How does a small helical protein hold on to a surface that is greasy and charged at once? The target here, a VOC domain-containing protein from bacteria, presents a helix whose leucine, valine and tyrosine side chains sit among several acidic ones, with an arginine on a neighbouring strand. A binder has to cover the nonpolar part while giving the charged and polar groups around it something suitable to meet. VOC proteins form a large superfamily that includes many metal-dependent enzymes.

What is the evidence? Structures and outcomes alike are computed, not measured: each verdict on binding reflects how favorably a structure prediction model rates the interface.

Target sequence: MINRQMYVLAVQDLQLSSDYYRDVLGFTIREIGDDGWRVFEREGCQIMAGHCPNSTPAAELGDHSYFAYLMVDNAEVYYLEFNDKNVDVIKHLNDEPWGMREFAIRTIDGHRIMIGQEL

Where does the binder begin? It is a 93-residue minibinder that meets the target mainly through its first and fourth helices. This starting design is the first reference, and a mutation is carried forward only when its design replaces the reference.

Starting design: SKEIAKAIRELQKKQFDAYMATKDSAKKIQFTIDFLEDLLKVIPKSQKKARKEAESYLKELKEIEKKGEATKKNTTKYEIKVVRLSDKVIRNN

## F16K

Phe16, on the binder's helix 1, packs against the target's Glu76, Tyr79, Leu80 and Leu93. Does F16K raise predicted binding when lysine takes its place?

It doesn't; the model expects it to lower binding, and the reference stays as it is. The model finds no placement of the Lys16 design that it trusts, so no new contacts can be read. A likely reason is that lysine puts a charged, flexible chain where an aromatic ring had covered nonpolar surface.

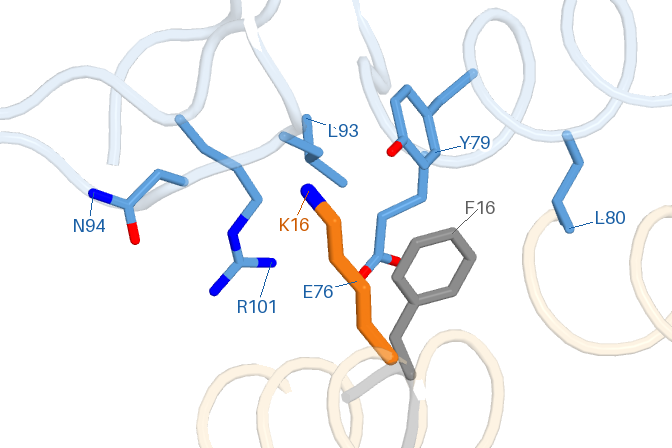
Close-up of F16K laid onto the earlier design's pose, with the old side chain in gray, the new one in orange and the target's Glu76, Tyr79, Leu80, Leu93, Asn94 and Arg101 in blue. Throughout, dashed lines are the polar contacts of just the one model drawn; the description keeps to bonds found in a majority of the models.

## I80D

Ile80 lies on the binder's helix 4 and packs against the target's Leu80, one nonpolar side chain against another. Is binding to the target preserved, improved, or reduced following I80D?

Reduced, by the model's estimate, so the reference is unchanged. Asp80 has no reliably predicted position at the interface. The probable cause is a negative charge facing a leucine, in a neighbourhood that already holds acidic target residues.

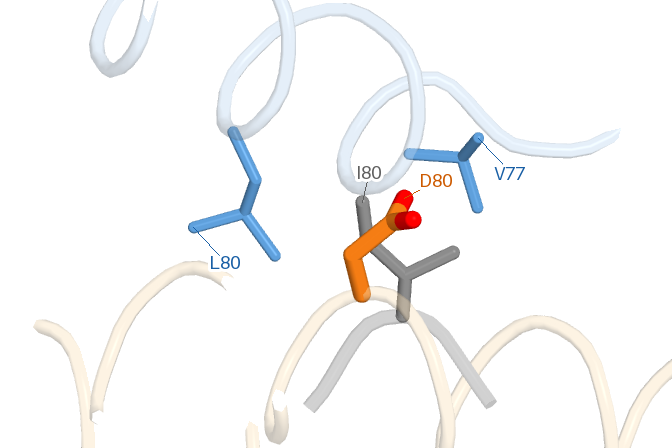
Close-up of I80D, with the target's Val77 and Leu80 drawn.

## F16V

The reference still has Phe16, which touches the target's Glu76, Tyr79, Leu80 and Leu93. What is the verdict on F16V, which keeps the position nonpolar but makes it much smaller: a help, a hindrance, or neither?

A help, according to the prediction, and the design with Val16 becomes the new reference. Val16 keeps contact with the target's Glu76 and Tyr79 but gives up Leu80 and Leu93. Elsewhere, the binder's Gln12 now hydrogen-bonds to the target's Arg101, Lys13 packs on Asn94 and Met20 packs on Asn83. Perhaps the smaller side chain lets its neighbours settle closer, though the contacts alone do not prove it.

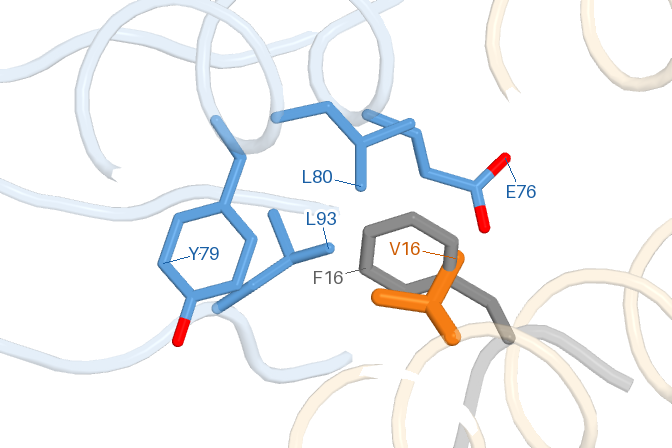
Close-up of F16V, with the target's Glu76, Tyr79, Leu80 and Leu93 drawn.

## Q12F

Gln12, one helical turn before Val16, hydrogen-bonds to the target's Arg101. Is Q12F, which puts an aromatic ring there, deleterious to binding of the target?

Yes, strongly deleterious in the model's view, and the reference keeps Gln12. The Phe12 design has no dependable predicted pose. Phenylalanine's side chain cannot form the hydrogen bond that glutamine makes, and its bulk may also be hard to fit here.

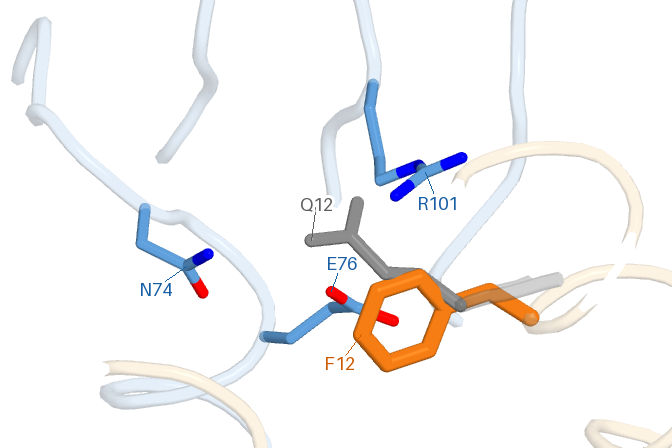
Close-up of Q12F laid onto the earlier design's pose, with the target's Asn74, Glu76 and Arg101 drawn.

## V83I

Val83, on the binder's helix 4, packs against the target's Glu76. Does V83I, which adds a single carbon, raise predicted binding?

It doesn't; it is predicted to lower it, and the reference stands. Ile83 makes only light contact with the target's Asn74 and Glu76. Around it, Lys13 trades packing on Asn94 for a hydrogen bond to it, and Lys72 forms a salt bridge with Asp84. Against that, Thr76 loses its packing on Asp84, Asp87 loses its packing on Asn74, and the binder's Glu79 comes near the target's Glu76, where like charges repel. The extra bulk may shift the helix slightly, but gains and losses are too mixed to settle the cause.

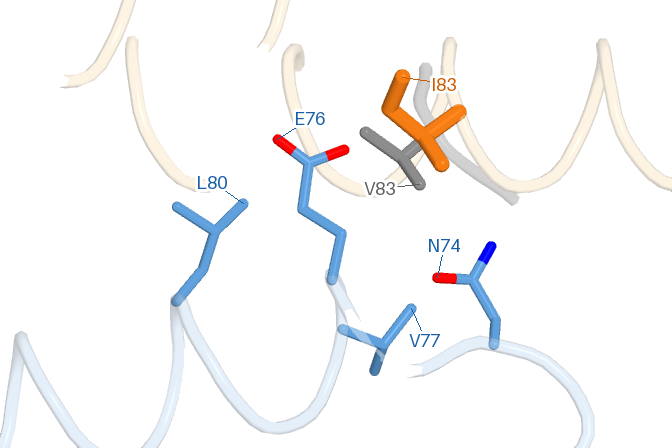
Close-up of V83I, with the target's Asn74, Glu76, Val77 and Leu80 drawn.

## M20S

Met20, on the binder's helix 1, packs against the target's Asn83. Is binding preserved, improved, or reduced following M20S, which swaps a long nonpolar side chain for a short polar one?

Reduced, and by a large margin in the prediction; Met20 stays in the reference. No trustworthy placement emerges for Ser20. Serine is probably too short and too polar to replace the nonpolar surface that methionine supplies.

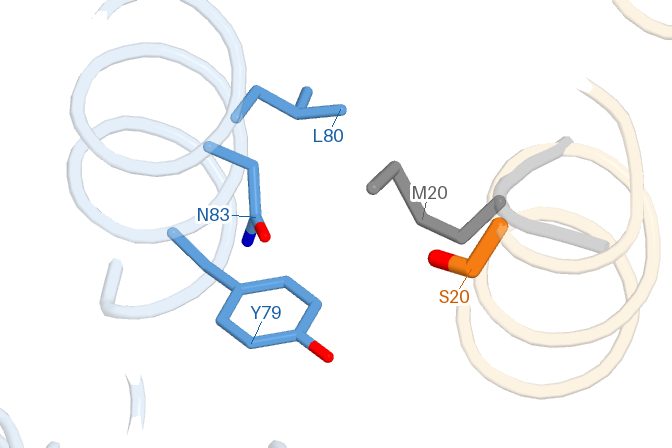
Close-up of M20S laid onto the earlier design's pose, with the target's Tyr79, Leu80 and Asn83 drawn.

## Q12S

Position 12 comes up again: Gln12 in the reference hydrogen-bonds to the target's Arg101. What is the verdict on Q12S, which shortens the side chain but keeps it polar: a help, a hindrance, or neither?

A help, and a large one by the model's reckoning, so the design with Ser12 and Val16 becomes the reference. Ser12 hydrogen-bonds to the target's Glu76 instead of Arg101. Next to it, Lys13 makes a backbone hydrogen bond to Glu76 and packs on the target's Leu93 and Arg101. A small polar residue plausibly suits this spot because it can satisfy the acid without taking up much room.

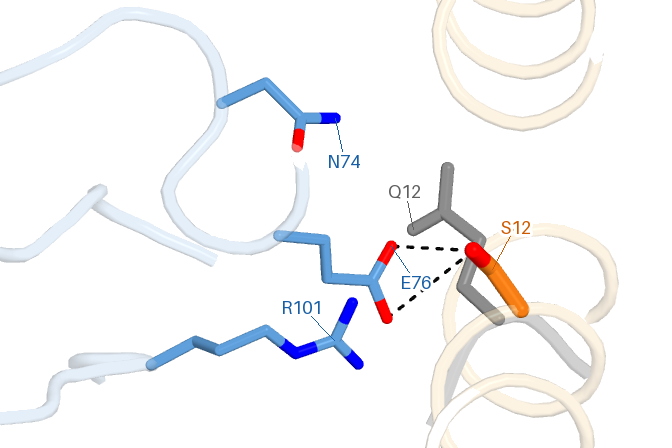
Close-up of Q12S, with the target's Asn74, Glu76 and Arg101 drawn.

## D87S

Asp87, towards the end of the binder's helix 4, only grazes the target's Asp73 and Asn74. Is D87S, which removes a negative charge, deleterious to binding of the target?

No, it is predicted to be neutral, and the reference is kept. Ser87 hydrogen-bonds to the target's Asn74, while Val83 packs on Glu76 and makes a backbone hydrogen bond to Asn74. In exchange, Lys72 loses its packing on Asp84. These changes may offset one another.

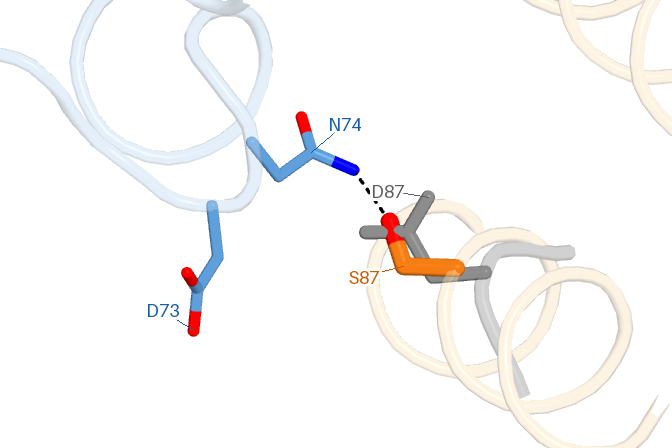
Close-up of D87S, with the target's Asp73 and Asn74 drawn.

## N93Q

Asn93 is the binder's final residue, in a loop, with no lasting contact with the target. Does N93Q, which lengthens the side chain by one carbon, raise predicted binding?

It doesn't; computed binding is flat, and the reference remains. Gln93 finds no stable target contact either. A similar polar side chain away from the interface has little to act on.

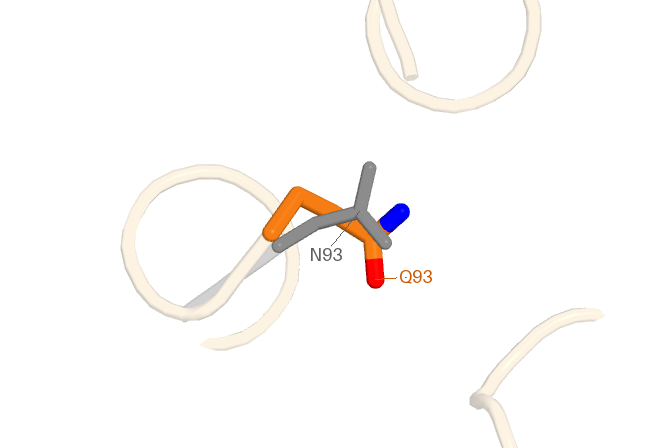
Close-up of N93Q, where no target residue is close enough to be drawn.

## E79M

Glu79, on the binder's helix 4, packs against the target's Leu80. Is binding preserved, improved, or reduced following E79M, which exchanges a charged side chain for a nonpolar one?

Preserved, as far as the model can tell, so the reference does not change. Met79 packs on the same leucine. The contact seems to depend little on the charge, perhaps because both side chains are long enough to lie against it.

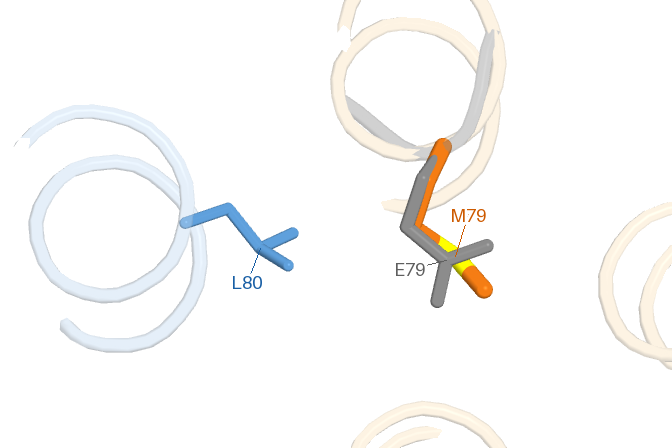
Close-up of E79M, with the target's Leu80 drawn.

## R84K

Arg84, also on helix 4 of the binder, packs against the target's Val77. What is the verdict on R84K, which keeps the positive charge: a help, a hindrance, or neither?

Neither, really, on the model's evidence, and Arg84 stays. Lys84 still packs on Val77, and the binder's Arg91 gains a salt bridge with the target's Asp73. That extra bridge brings no predicted benefit, and the contacts do not say why. The swap itself is mild, since both residues are long and positively charged.

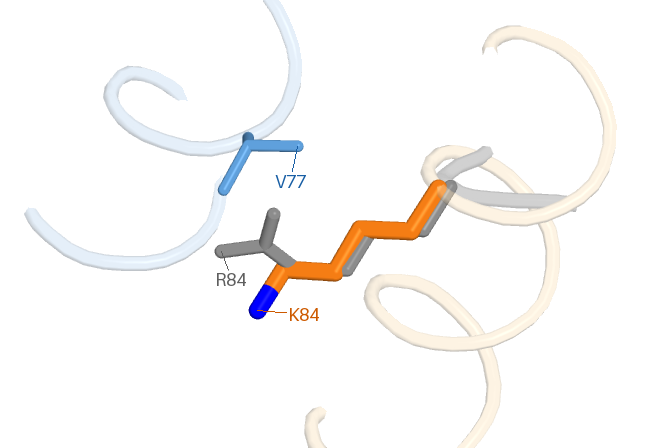
Close-up of R84K, with the target's Val77 drawn.

## R91K

Arg91, near the end of the binder's helix 4, has no steady contact with the target in the reference. Is R91K deleterious to binding of the target?

No, it is neutral by prediction, and the reference is retained. Lys91 just brushes the target's Asp73. The charge is the same and the contact slight, so little change would be expected.

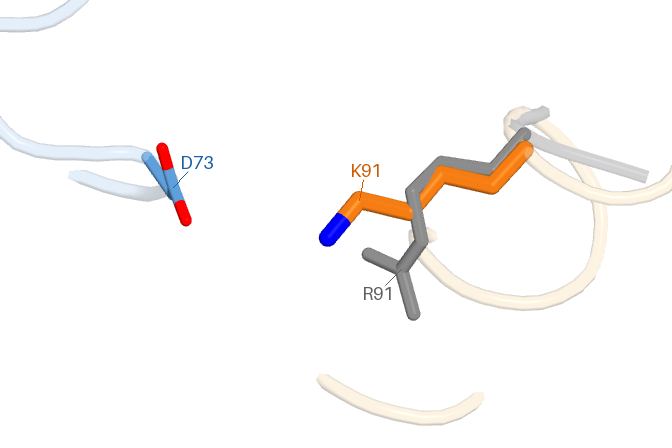
Close-up of R91K, with the target's Asp73 drawn.

## V83I, on the current reference

The same mutation now meets a different background, with Ser12 and Val16 in place. Here Val83 lightly touches the target's Asn74, Glu76, Val77 and Leu80. Does V83I raise predicted binding this time?

It doesn't; modelled binding is flat, and Val83 is kept. Ile83 packs on the target's Glu76 and Val77. Both side chains are nonpolar and close in size, so a small effect is reasonable, and the lower result seen earlier appears to depend on the rest of the design.

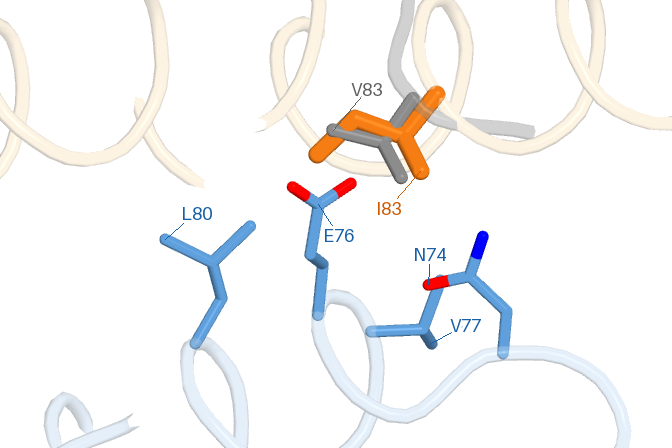
Close-up of V83I in the current reference, with the target's Asn74, Glu76, Val77 and Leu80 drawn.

## K72Y

Lys72, on the binder's helix 4, packs against the target's Asp84. Is binding preserved, improved, or reduced following K72Y, which replaces a positive charge with an aromatic ring and a hydroxyl?

Reduced, the model predicts, and the reference keeps Lys72. Yet Tyr72 looks well connected: it packs on Asp84 and hydrogen-bonds to both its side chain and its backbone. One possible reason is the lost positive charge beside an acidic residue, but the listed contacts do not explain the drop.

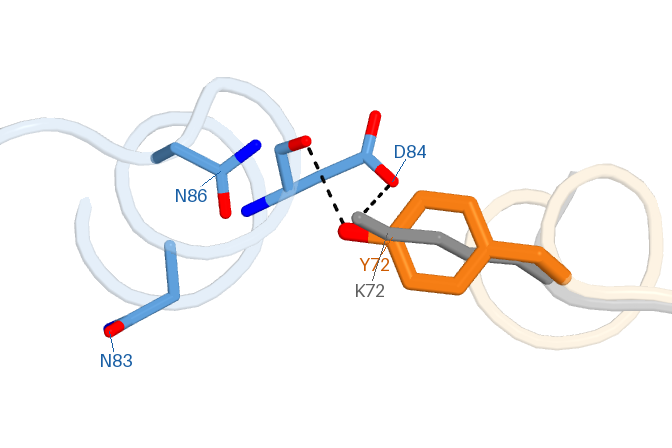
Close-up of K72Y, with the target's Asn83, Asp84 and Asn86 drawn.

## E79K

Glu79 in the reference packs against the target's Leu80. What is the verdict on E79K, which reverses the charge: a help, a hindrance, or neither?

Neither, really, in the computed ranking, so Glu79 remains. Lys79 packs on the same leucine. The binder's Arg84 gains a salt bridge with the target's Asp73, while Met20 loses its packing on Leu80. As with methionine here, a long side chain seems to be enough, whatever its charge.

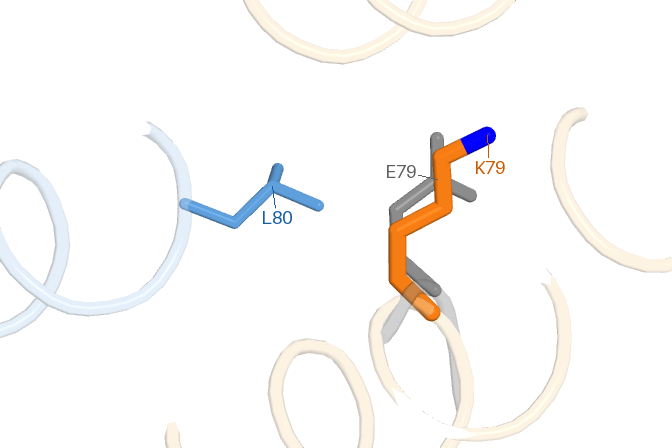
Close-up of E79K, with the target's Leu80 drawn.

## I80F

Ile80 packs against the target's Leu80. Is I80F, which stays nonpolar but brings in a larger aromatic ring, deleterious to binding of the target?

Yes, severely so in the prediction, and Ile80 is kept. Phe80 packs on the target's Leu80 and Glu81, Val16 gains contact with Tyr79, and Val83 gains Leu80. But Met20 no longer packs on Leu80, Lys72 no longer packs on Asp84, and Thr76 loses its hydrogen bond to Asp84. The ring is probably too bulky to fit without disturbing its neighbours.

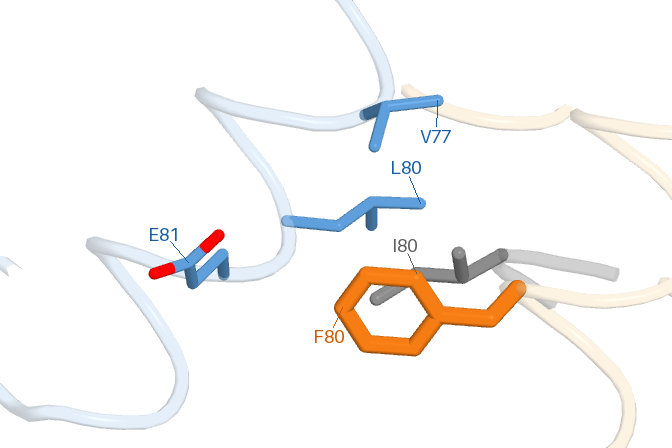
Close-up of I80F, with the target's Val77, Leu80 and Glu81 drawn.

## S12V

Ser12 hydrogen-bonds to the target's Glu76. Does S12V, which puts a compact nonpolar side chain in its place, raise predicted binding?

It doesn't; it is expected to lower it greatly, and Ser12 stays in the reference. Val12 packs on Glu76 but cannot hydrogen-bond through its side chain, and Lys13 also loses its backbone hydrogen bond to that residue. Val16 gains packing on the target's Tyr79 and Leu80, while Met20 moves from Leu80 to Tyr79 and Glu79 loses Leu80. Leaving the acid without its polar partner is the likeliest cost.

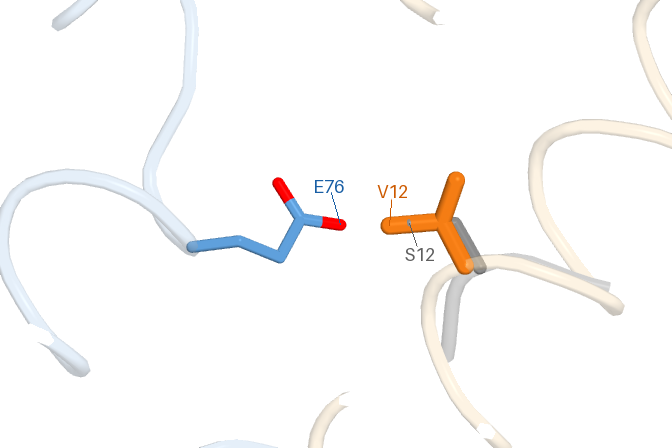
Close-up of S12V, with the target's Glu76 drawn.

## V16Q

Val16 packs against the target's Glu76. Is binding preserved, improved, or reduced following V16Q, which introduces a longer, polar side chain?

Reduced, and heavily, in the model's judgment; the reference keeps Val16. The model offers no reliable pose for Gln16. The likely problem is polarity at a position that favors a nonpolar side chain, in line with the lysine result here.

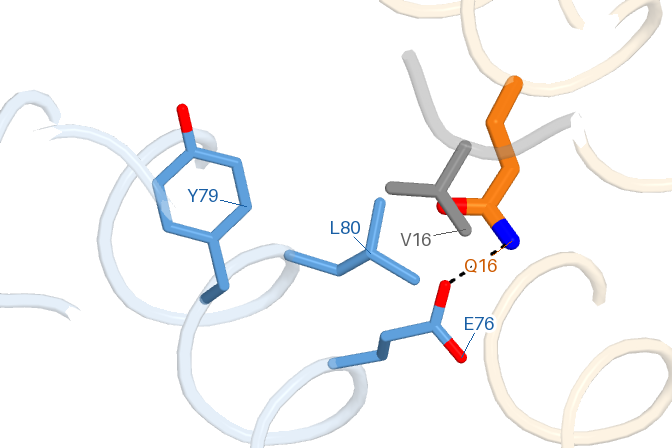
Close-up of V16Q, with the target's Glu76, Tyr79 and Leu80 drawn.

## Which design comes out on top?

The best overall is the reference carrying F16V and Q12S, predicted to bind far better than the starting design.

Final design: SKEIAKAIRELSKKQVDAYMATKDSAKKIQFTIDFLEDLLKVIPKSQKKARKEAESYLKELKEIEKKGEATKKNTTKYEIKVVRLSDKVIRNN

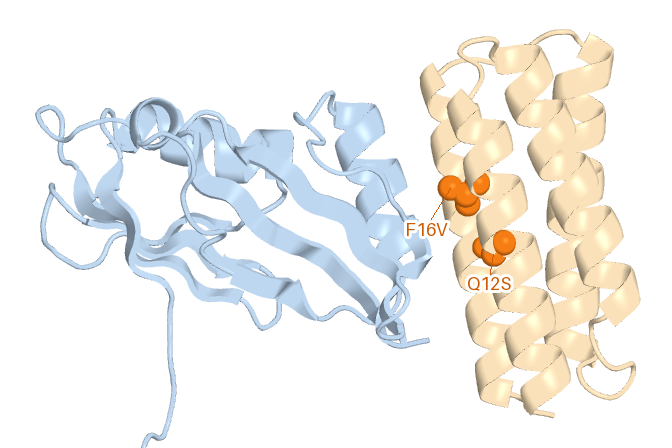
The whole final complex, with the target in pale blue, the binder in pale orange and the side chains that differ from the start shown as orange spheres.

## What does this target want from a binder?

Which positions carry the interface? The predictions point to binder positions 12, 16 and 20 on helix 1, and 72 and 80 on helix 4. Position 12 favors a small polar residue: serine, hydrogen-bonded to the target's Glu76, outranks glutamine, while phenylalanine and valine both fare far worse than the residues they replace. Position 16 favors a modest nonpolar side chain, with valine ahead of phenylalanine and both lysine and glutamine disfavored.

What belongs around the target's Leu80? Ile80 is preferred to a charged aspartate or a bulky phenylalanine. Met20 is worth keeping, at least over serine. Lys72, beside the target's Asp84, is favored over tyrosine, though the reason is less certain.

Where is there freedom? Position 79 tolerates glutamate, methionine or lysine, and position 84 accepts either arginine or lysine. Positions 87, 91 and 93 show little sensitivity to the single changes tried. Position 83 accepts valine or isoleucine in the final background, but isoleucine did worse in an earlier one.

What should be avoided? The predictions advise against polar or charged side chains at 16 and 80, oversized rings at 12 and 80, and the loss of the polar partner for the target's Glu76. They also caution against counting contacts: several designs gain new ones without any predicted gain in binding.